# Editing a nanobody against a Prevotellaceae acyltransferase

The target is an acyltransferase from Prevotellaceae: MRLIGIKIGKNAHIGANVTITMNCVLLTHYLTPHKDGNLTYDTGKLTIGNDVFIGANSVIATPVTIGDNVVIAAGSVVTRNIPSNCLVGGVPARVLRNFVVDK

The starting nanobody, numbered sequentially rather than by an antibody scheme: QVQLVETGGGLVQPGGSLKLSCAASGSTSFIFKMGWYRQAPGKQRELVATMYDTGRIISEDSVKGRFTISRDNAKNTVYLQMNSLKPEDTAVYYCNAIMTGSDAGEYWGQGTQVTVSS

Predicted structure:
């Protein structure tokens, strides 16, 4: 439900009831080095489902898919897709606990 | 140590009312989601009603209009007002909470029996 205080481009989808707390960084892009020494600025799709809480000082370090009913612990660095109904945390973030599924 | 303590269960006649309460203690962590599940003998545990910190409510269709969930965030307490009770509402009712912060995780109460019988 909380509106996102950061600008989200056309490559991001965020569901209902998503809380992004202080000092979070959500990336929809990344730098790609090439053999000729050049860098390109690439984009991917960031998808966040419904009922997600992102703890303070967390980084979504690459475009990922985050499911529904997810808690991301404060200070986490997310580098991989996160399934629904879980608590994740750490650097890199890992599933710490699976919740009981609603329904 | 986080504890969820349920009160308010008991025996009631069909058509009656009960109010369940569940208080979370032993933590100052933020409660993201708090609500009620129930399990009748021989059946799977099912959601009754739950409320996110934002006030968003999810409830099972069979209890809509009869059961009302509410929260008092200052007391870390969730309530379930159950009206127009039916024999099929007979179950153990479990409090559930999802917390964030230092006590991040999912927590369950011990359950309180609700029996609706003549």
């Amino acid at each position: 439900m909380r509106l996102i205080g950061i600008k989200i481009g056309k490559n991001a989808h965020i569901g209902a009831n998503v809380t992004i707390t202080m000092n979070c960084v959500l990336l929809t892009h990344y730098l790609t080095p090439h053999k000729d020494g050049n860098l390109t600025y690439d984009t991917g799709k960031l998808t966040i489902g419904n009922d997600v809480f992102i703890g303070a000082n967390s980084v979504i370090a690459t475009p990922v898919t985050i499911g529904d009913n997810v808690v991301i612990a404060a200070g986490s660095v997310v580098t991989r897709n996160i399934p629904s109904n879980c608590l994740v945390g750490g650097v890199p973030a890992r599933v710490l606990r699976n919740f009981v599924v609603d329904k | 140590q986080v504890q969820l303590v349920e009160t308010g269960g008991g025996l009631v006649q069909p058509g009656g009312s009960l109010k369940l309460s569940c208080a979370a203690s032993g933590s100052t962590s933020f409660i993201f989601k708090m609500g009620w599940y129930r399990q009748a003998p021989g059946k799977q545990r099912e959601l009754v009603a739950t409320m996110y910190d934002t006030g968003r409510i999810i409830s099972e269709d069979s209890v809509k209009g009869r059961f009302t969930i509410s929260r008092d965030n200052a007391k870390n307490t969730v309530y379930l007002q159950m009206n127009s009770l039916k024999p099929e509402d007979t179950a153990v009712y479990y409090c559930n909470a999802i917390m964030t912060g230092s006590d991040a995780g999912e927590y369950w109460g011990q359950g309180t029996q609700v029996t609706v019988s003549s």

All structures and outcomes here are computed from models of the interface, not measured.

## CDR3, CDR1 and the target's C-terminal loop

I98V is likely to weaken binding relative to the starting design. In CDR3, the binder's I98 rests against target F99. Valine is still branched and hydrophobic but one carbon smaller, and this candidate has no reliable bound pose. The shorter side chain may not reach the ring well enough.

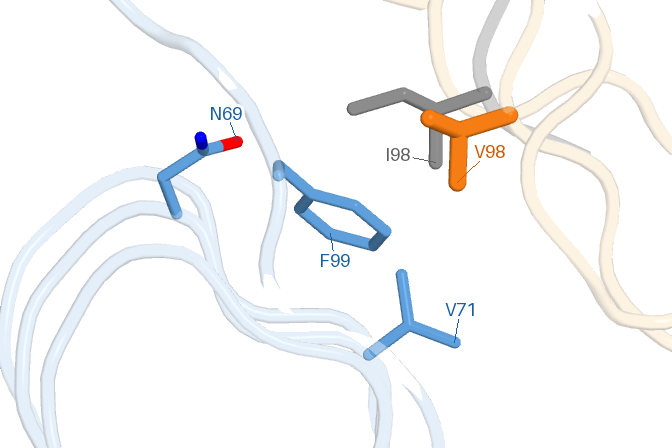
I98V is shown near target N69, V71 and F99, with the old side chain gray, the new one orange and target residues blue. Throughout, dashed lines are the polar contacts of just the one model drawn; some don't hold up in repeat predictions, and the text doesn't count them.

For K33E, the affinity prediction is a steep decline from the starting design. The binder's K33, in CDR1, forms a salt bridge with target D102. Glutamate would put two negative charges together, which could explain why no convincing complex emerges.

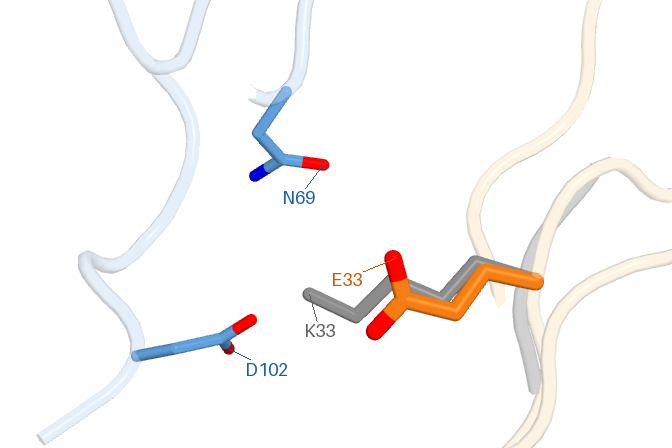
K33E is overlaid on the earlier design's pose, beside target N69 and D102.

With I98W introduced, predicted affinity falls sharply. Tryptophan offers more surface to target F99 than isoleucine does, but the binder can no longer be placed with confidence. Since both a smaller and a larger residue lose, I read this as a snug site that suits isoleucine.

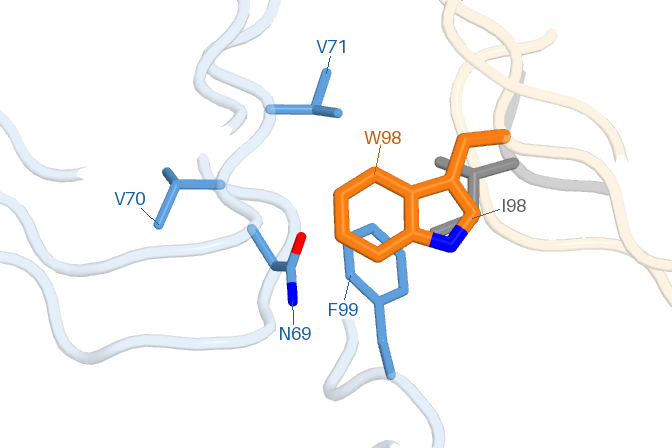
I98W appears with target N69, V70, V71 and F99.

## CDR2 around target D51

Y52I is probably detrimental to binding compared with the starting design, still the best so far. The binder's Y52 lies against target D51 and hydrogen-bonds to target N69. Isoleucine has neither the flat ring nor the hydroxyl, which may be why its pose is uncertain.

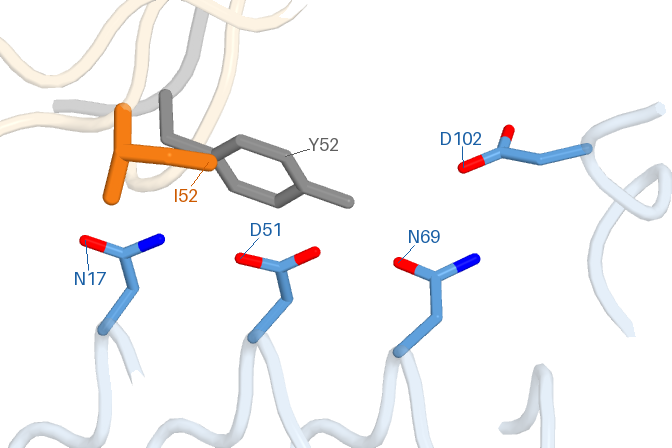
Y52I is shown among target N17, D51, N69 and D102.

The prediction for R56H is an improvement in affinity, making it the best design so far. Both binder side chains contact target N17 and D51, but histidine replaces the salt bridge to D51 with a hydrogen bond. Nearby, binder Y52 gains packing against target N69, while binder T54 loses its hydrogen bond to target N17. A compact polar ring may fit this patch better than a long, flexible arginine. The edit carries forward.

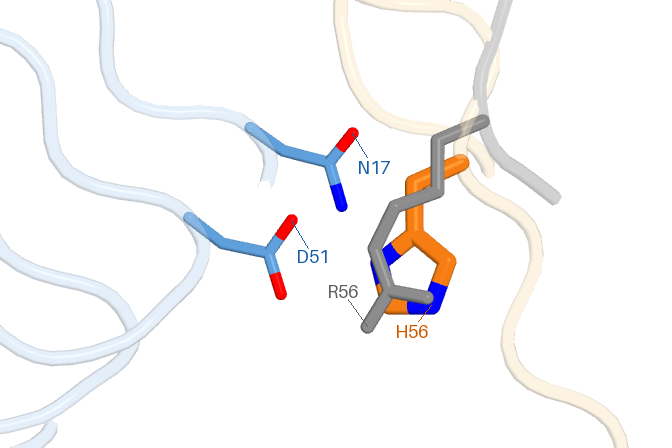
R56H is drawn beside target N17 and D51.

## CDR3 along target L87 and R97

With G105S added, modelled affinity drops below that of the R56H design. The binder's G105 only grazes target L87 and R97, whereas serine hydrogen-bonds to R97. That new contact doesn't explain the loss; perhaps the loop needs glycine's backbone freedom more than an extra bond.

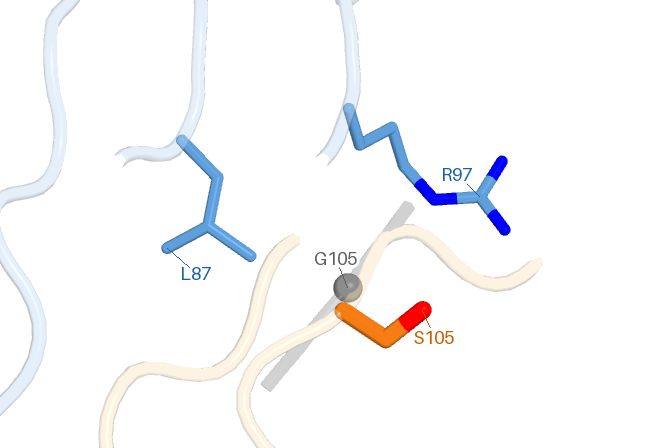
G105S appears next to target L87 and R97.

E106V is expected to bind far more weakly than the best design so far. The binder's E106 lies along target F99 and V100 and hydrogen-bonds to the backbone of V100. Valine's side chain is shorter and cannot accept that bond, a plausible reason why no dependable pose results.

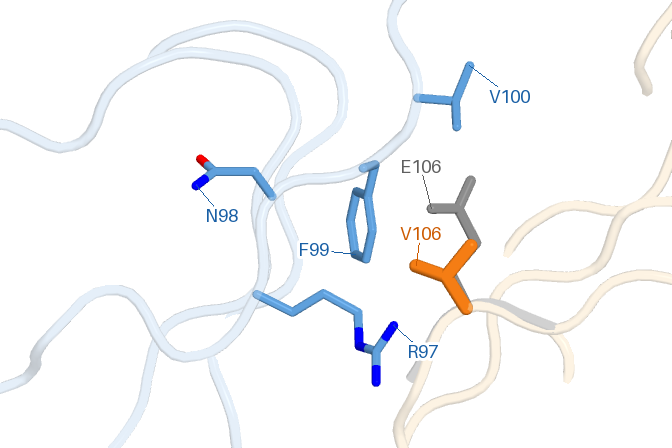
E106V is laid onto the earlier pose, with target R97, N98, F99 and V100.

For A104W, computed affinity shows a decline from the best design so far. The binder's A104 touches target L87. Tryptophan keeps that contact and reaches target L96, but binder F32 loses its packing against target V52. The added bulk may disturb how CDR1 sits, offsetting the local gain.

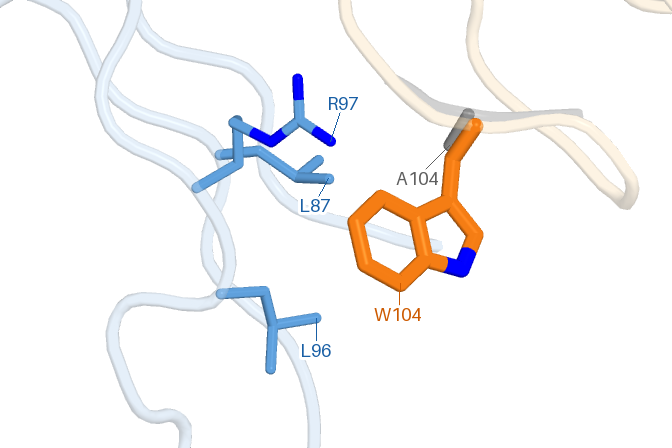
A104W is shown with target L87, L96 and R97.

## Polar contacts in CDR2 and CDR3

When Y52I is tried on the R56H design, predicted affinity falls a long way. Here the binder's tyrosine packs against both target D51 and N69 and still hydrogen-bonds to N69. Isoleucine again leaves the pose unresolved. The penalty is larger than before, possibly because tyrosine now contributes more.

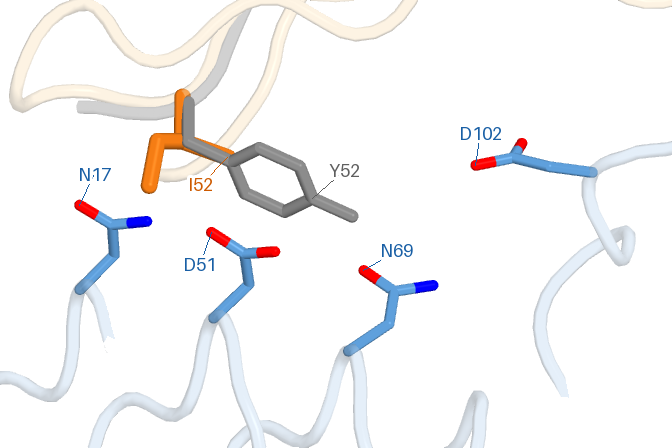
Y52I is superimposed on the earlier pose, near target N17, D51, N69 and D102.

E106A is likely to be very harmful to binding relative to the best design so far. Alanine removes most of the side chain that meets target F99 and V100, and no credible pose remains. As unbranched alanine also loses heavily, the trouble with valine probably goes beyond branching: both lack glutamate's reach and carboxylate.

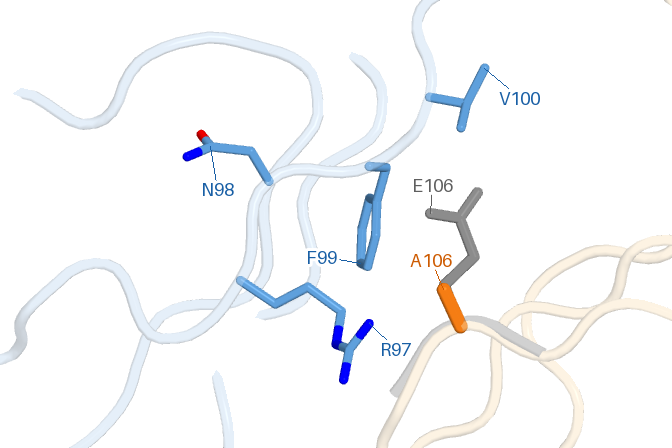
E106A is placed on the earlier pose, alongside target R97, N98, F99 and V100.

The affinity forecast for H56F is a large decline from the best design so far. The binder's H56 contacts target N17 and D51 and hydrogen-bonds to D51. Phenylalanine keeps a ring but has no polar atoms to offer, and its complex is uncertain. Aromatic shape alone seems insufficient beside an amide and a carboxylate.

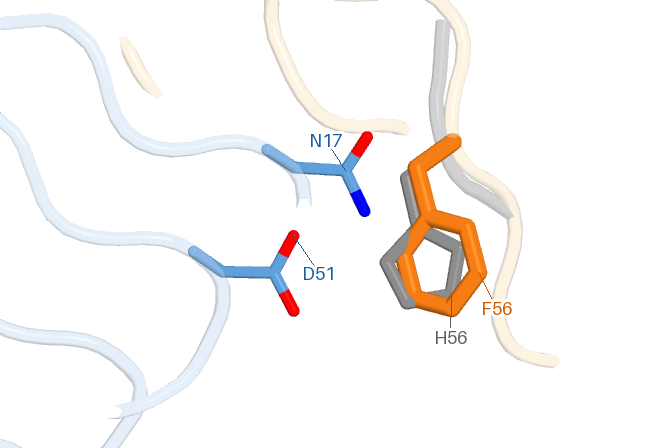
H56F is overlaid on the earlier pose, next to target N17 and D51.

With D53N introduced, predicted affinity rises. In CDR2, the binder's D53 only brushes target T19, while asparagine hydrogen-bonds to it. The amide is about the same size, removes a charge and adds a donor, which may suit threonine better. Although the binder's framework Y37 loses its packing against target V100 in this model, R56H+D53N becomes the best design so far.

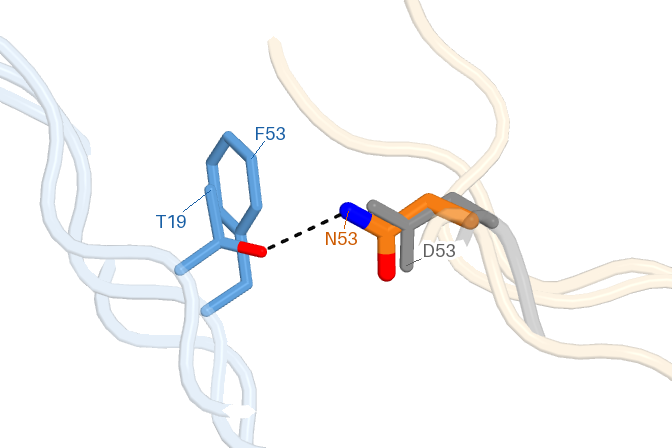
D53N is drawn with target T19 and F53.

H56S is predicted to be strongly detrimental to binding compared with that design. The binder's H56 now packs against and hydrogen-bonds to both target N17 and D51; serine keeps only the bond to N17. Binder K33 gains a hydrogen bond to target N69, but binder Y52 loses its hold on N69 and binder T100 loses contact with target V71. Serine appears too short to span the site, with effects beyond its own position.

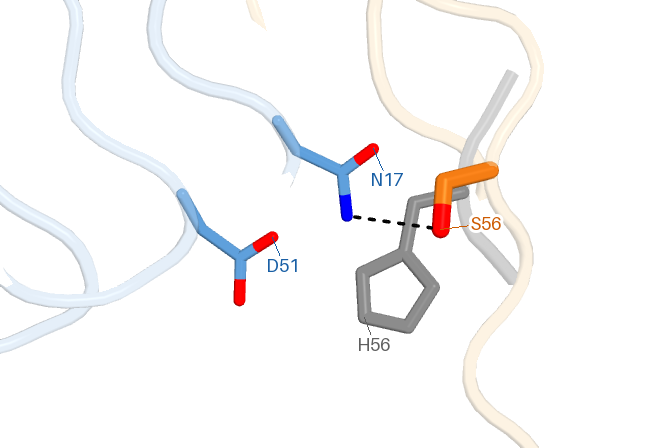
H56S appears beside target N17 and D51.

## CDR1 and CDR2 near target N69 and D51

For K33R, the computed result is better affinity than the best design so far. By this stage the binder's K33 no longer shows its salt bridge to target D102 and only skims target N69. Arginine makes similarly faint contact with target N69 and V100, so the contacts don't account for the gain. R56H+D53N+K33R carries forward.

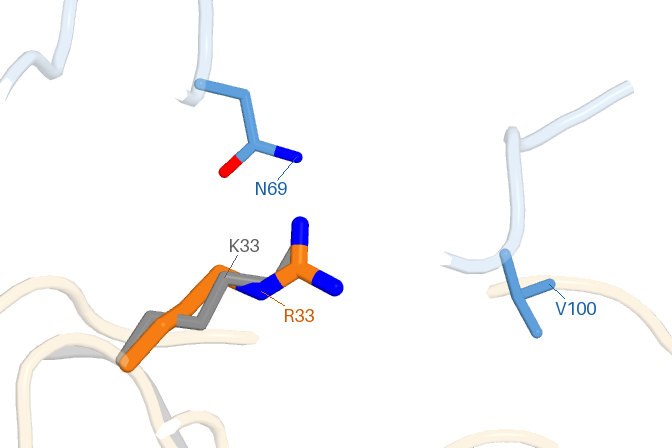
K33R is shown near target N69 and V100.

With the reversion H56R, expected affinity falls. Arginine packs against target N17 and D51 and restores the salt bridge to D51, but gives up histidine's hydrogen bond to N17. Histidine is thus preferred in two backgrounds, suggesting that fit matters more here than a full positive charge.

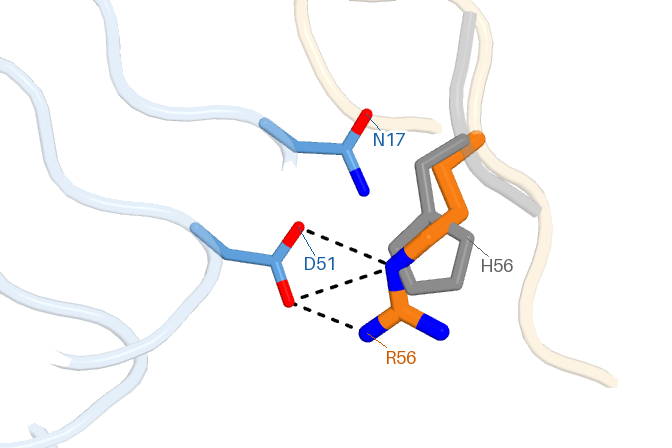
H56R is pictured with target N17 and D51.

## The target's F53 patch and neighbouring loops

T100V is likely neutral for binding relative to the best design so far. In CDR3, the binder's T100 sits against target F53 and V71, and the similarly shaped valine does the same. The hydroxyl seems dispensable on this hydrophobic surface, but without a gain, threonine stays.

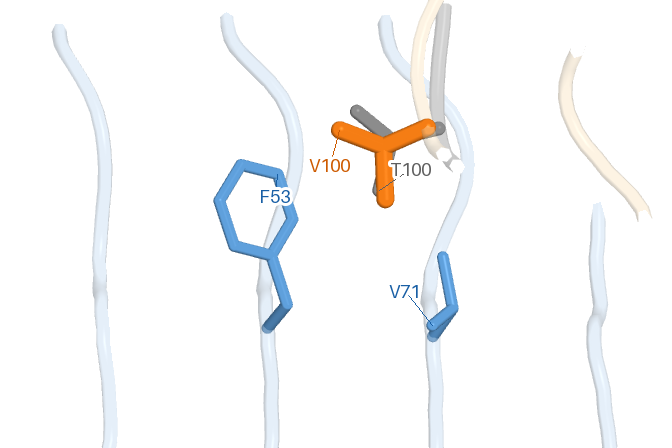
T100V appears against target F53 and V71.

The prediction for Y52K is a large loss of affinity from the best design so far. Lysine keeps contact with target D51 and forms a salt bridge to it, but loses tyrosine's packing and hydrogen bond with target N69. The pose shifts: binder N53 switches its hydrogen bond from target T19 to N17, binder H56 loses its bond to N17, and binder L47 leaves target D102. The new charge pair apparently cannot make up for the rearrangement.

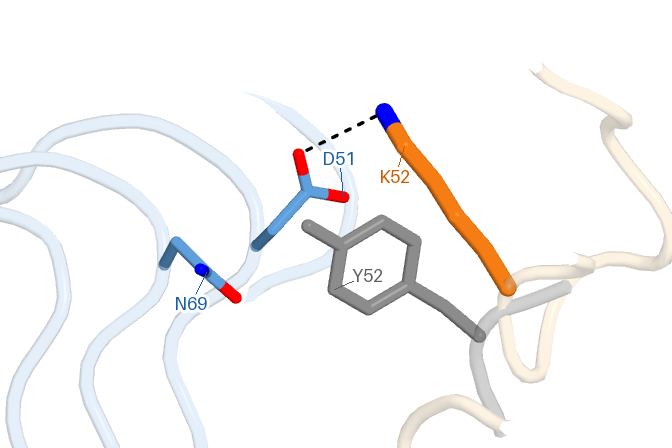
Y52K is drawn beside target D51 and N69.

With F30L introduced, modelled affinity holds about steady. The binder's F30, in CDR1, rests on target F53, while leucine finds no consistent contact. Binder F32 gains packing against target N69, and binder T100 loses it against target V71. The ring contact may be modest or compensated for, and the edit is not kept.

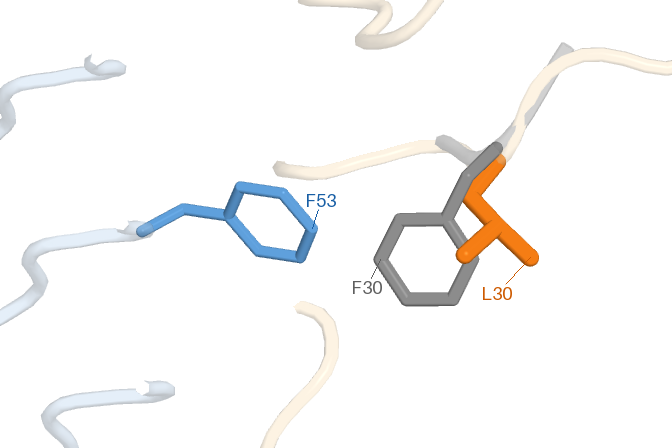
F30L is shown next to target F53.

Y52Q is expected to damage binding badly relative to the best design so far. Glutamine could in principle replace the hydrogen bond to target N69, but it lacks the ring that lies against target D51 and N69, and no trustworthy pose emerges. With isoleucine and lysine also losing, the position seems to need tyrosine's combination of ring and hydroxyl.

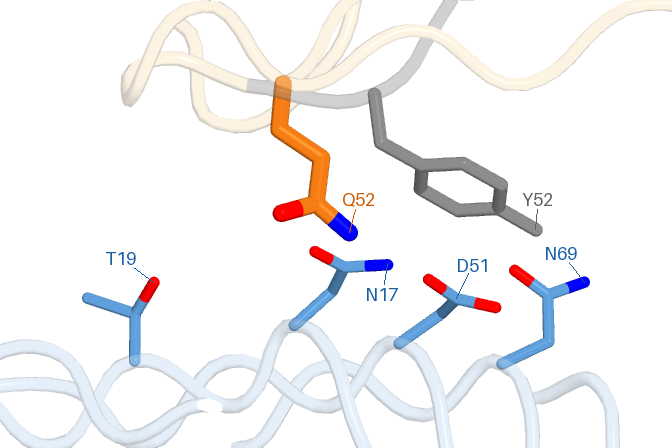
Y52Q appears among target N17, T19, D51 and N69.

## The whole interface

The best design overall is K33R+D53N+R56H, predicted to bind far better than the start, with moderate confidence in its modelled interface: QVQLVETGGGLVQPGGSLKLSCAASGSTSFIFRMGWYRQAPGKQRELVATMYNTGHIISEDSVKGRFTISRDNAKNTVYLQMNSLKPEDTAVYYCNAIMTGSDAGEYWGQGTQVTVSS

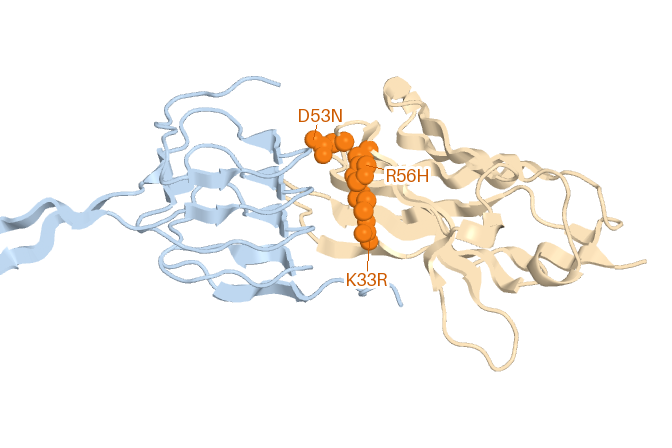
The final complex shows the target in pale blue and the binder in pale orange, with the side chains changed by K33R+D53N+R56H as orange spheres.

The predictions favor closely fitted polar side chains in CDR2: tyrosine at binder 52 for target D51 and N69, asparagine at 53 for target T19, and histidine at 56 to span target N17 and D51. In CDR1 they prefer a positive residue at 33, with arginine ahead of lysine for reasons the contacts leave open.

In CDR3 they favor isoleucine at 98 against target F99, small residues at 104 and 105, and glutamate at 106 to reach the backbone of target V100. Binder F32 covers target D51, V52, F53 and V71, while binder framework residues Y37, L47 and W108 meet the target's V100 and D102 region, though none of these was edited. There is some latitude at binder 30 (phenylalanine or leucine) and 100 (threonine or valine).

The models argue against reversing the charge at binder 33, replacing Y52, losing the polar link from 56 to target D51, resizing I98, or swapping E106 for a small nonpolar residue. They also discourage judging an edit by its new contact alone, since G105S, A104W and Y52K each add an interaction and still lower predicted affinity.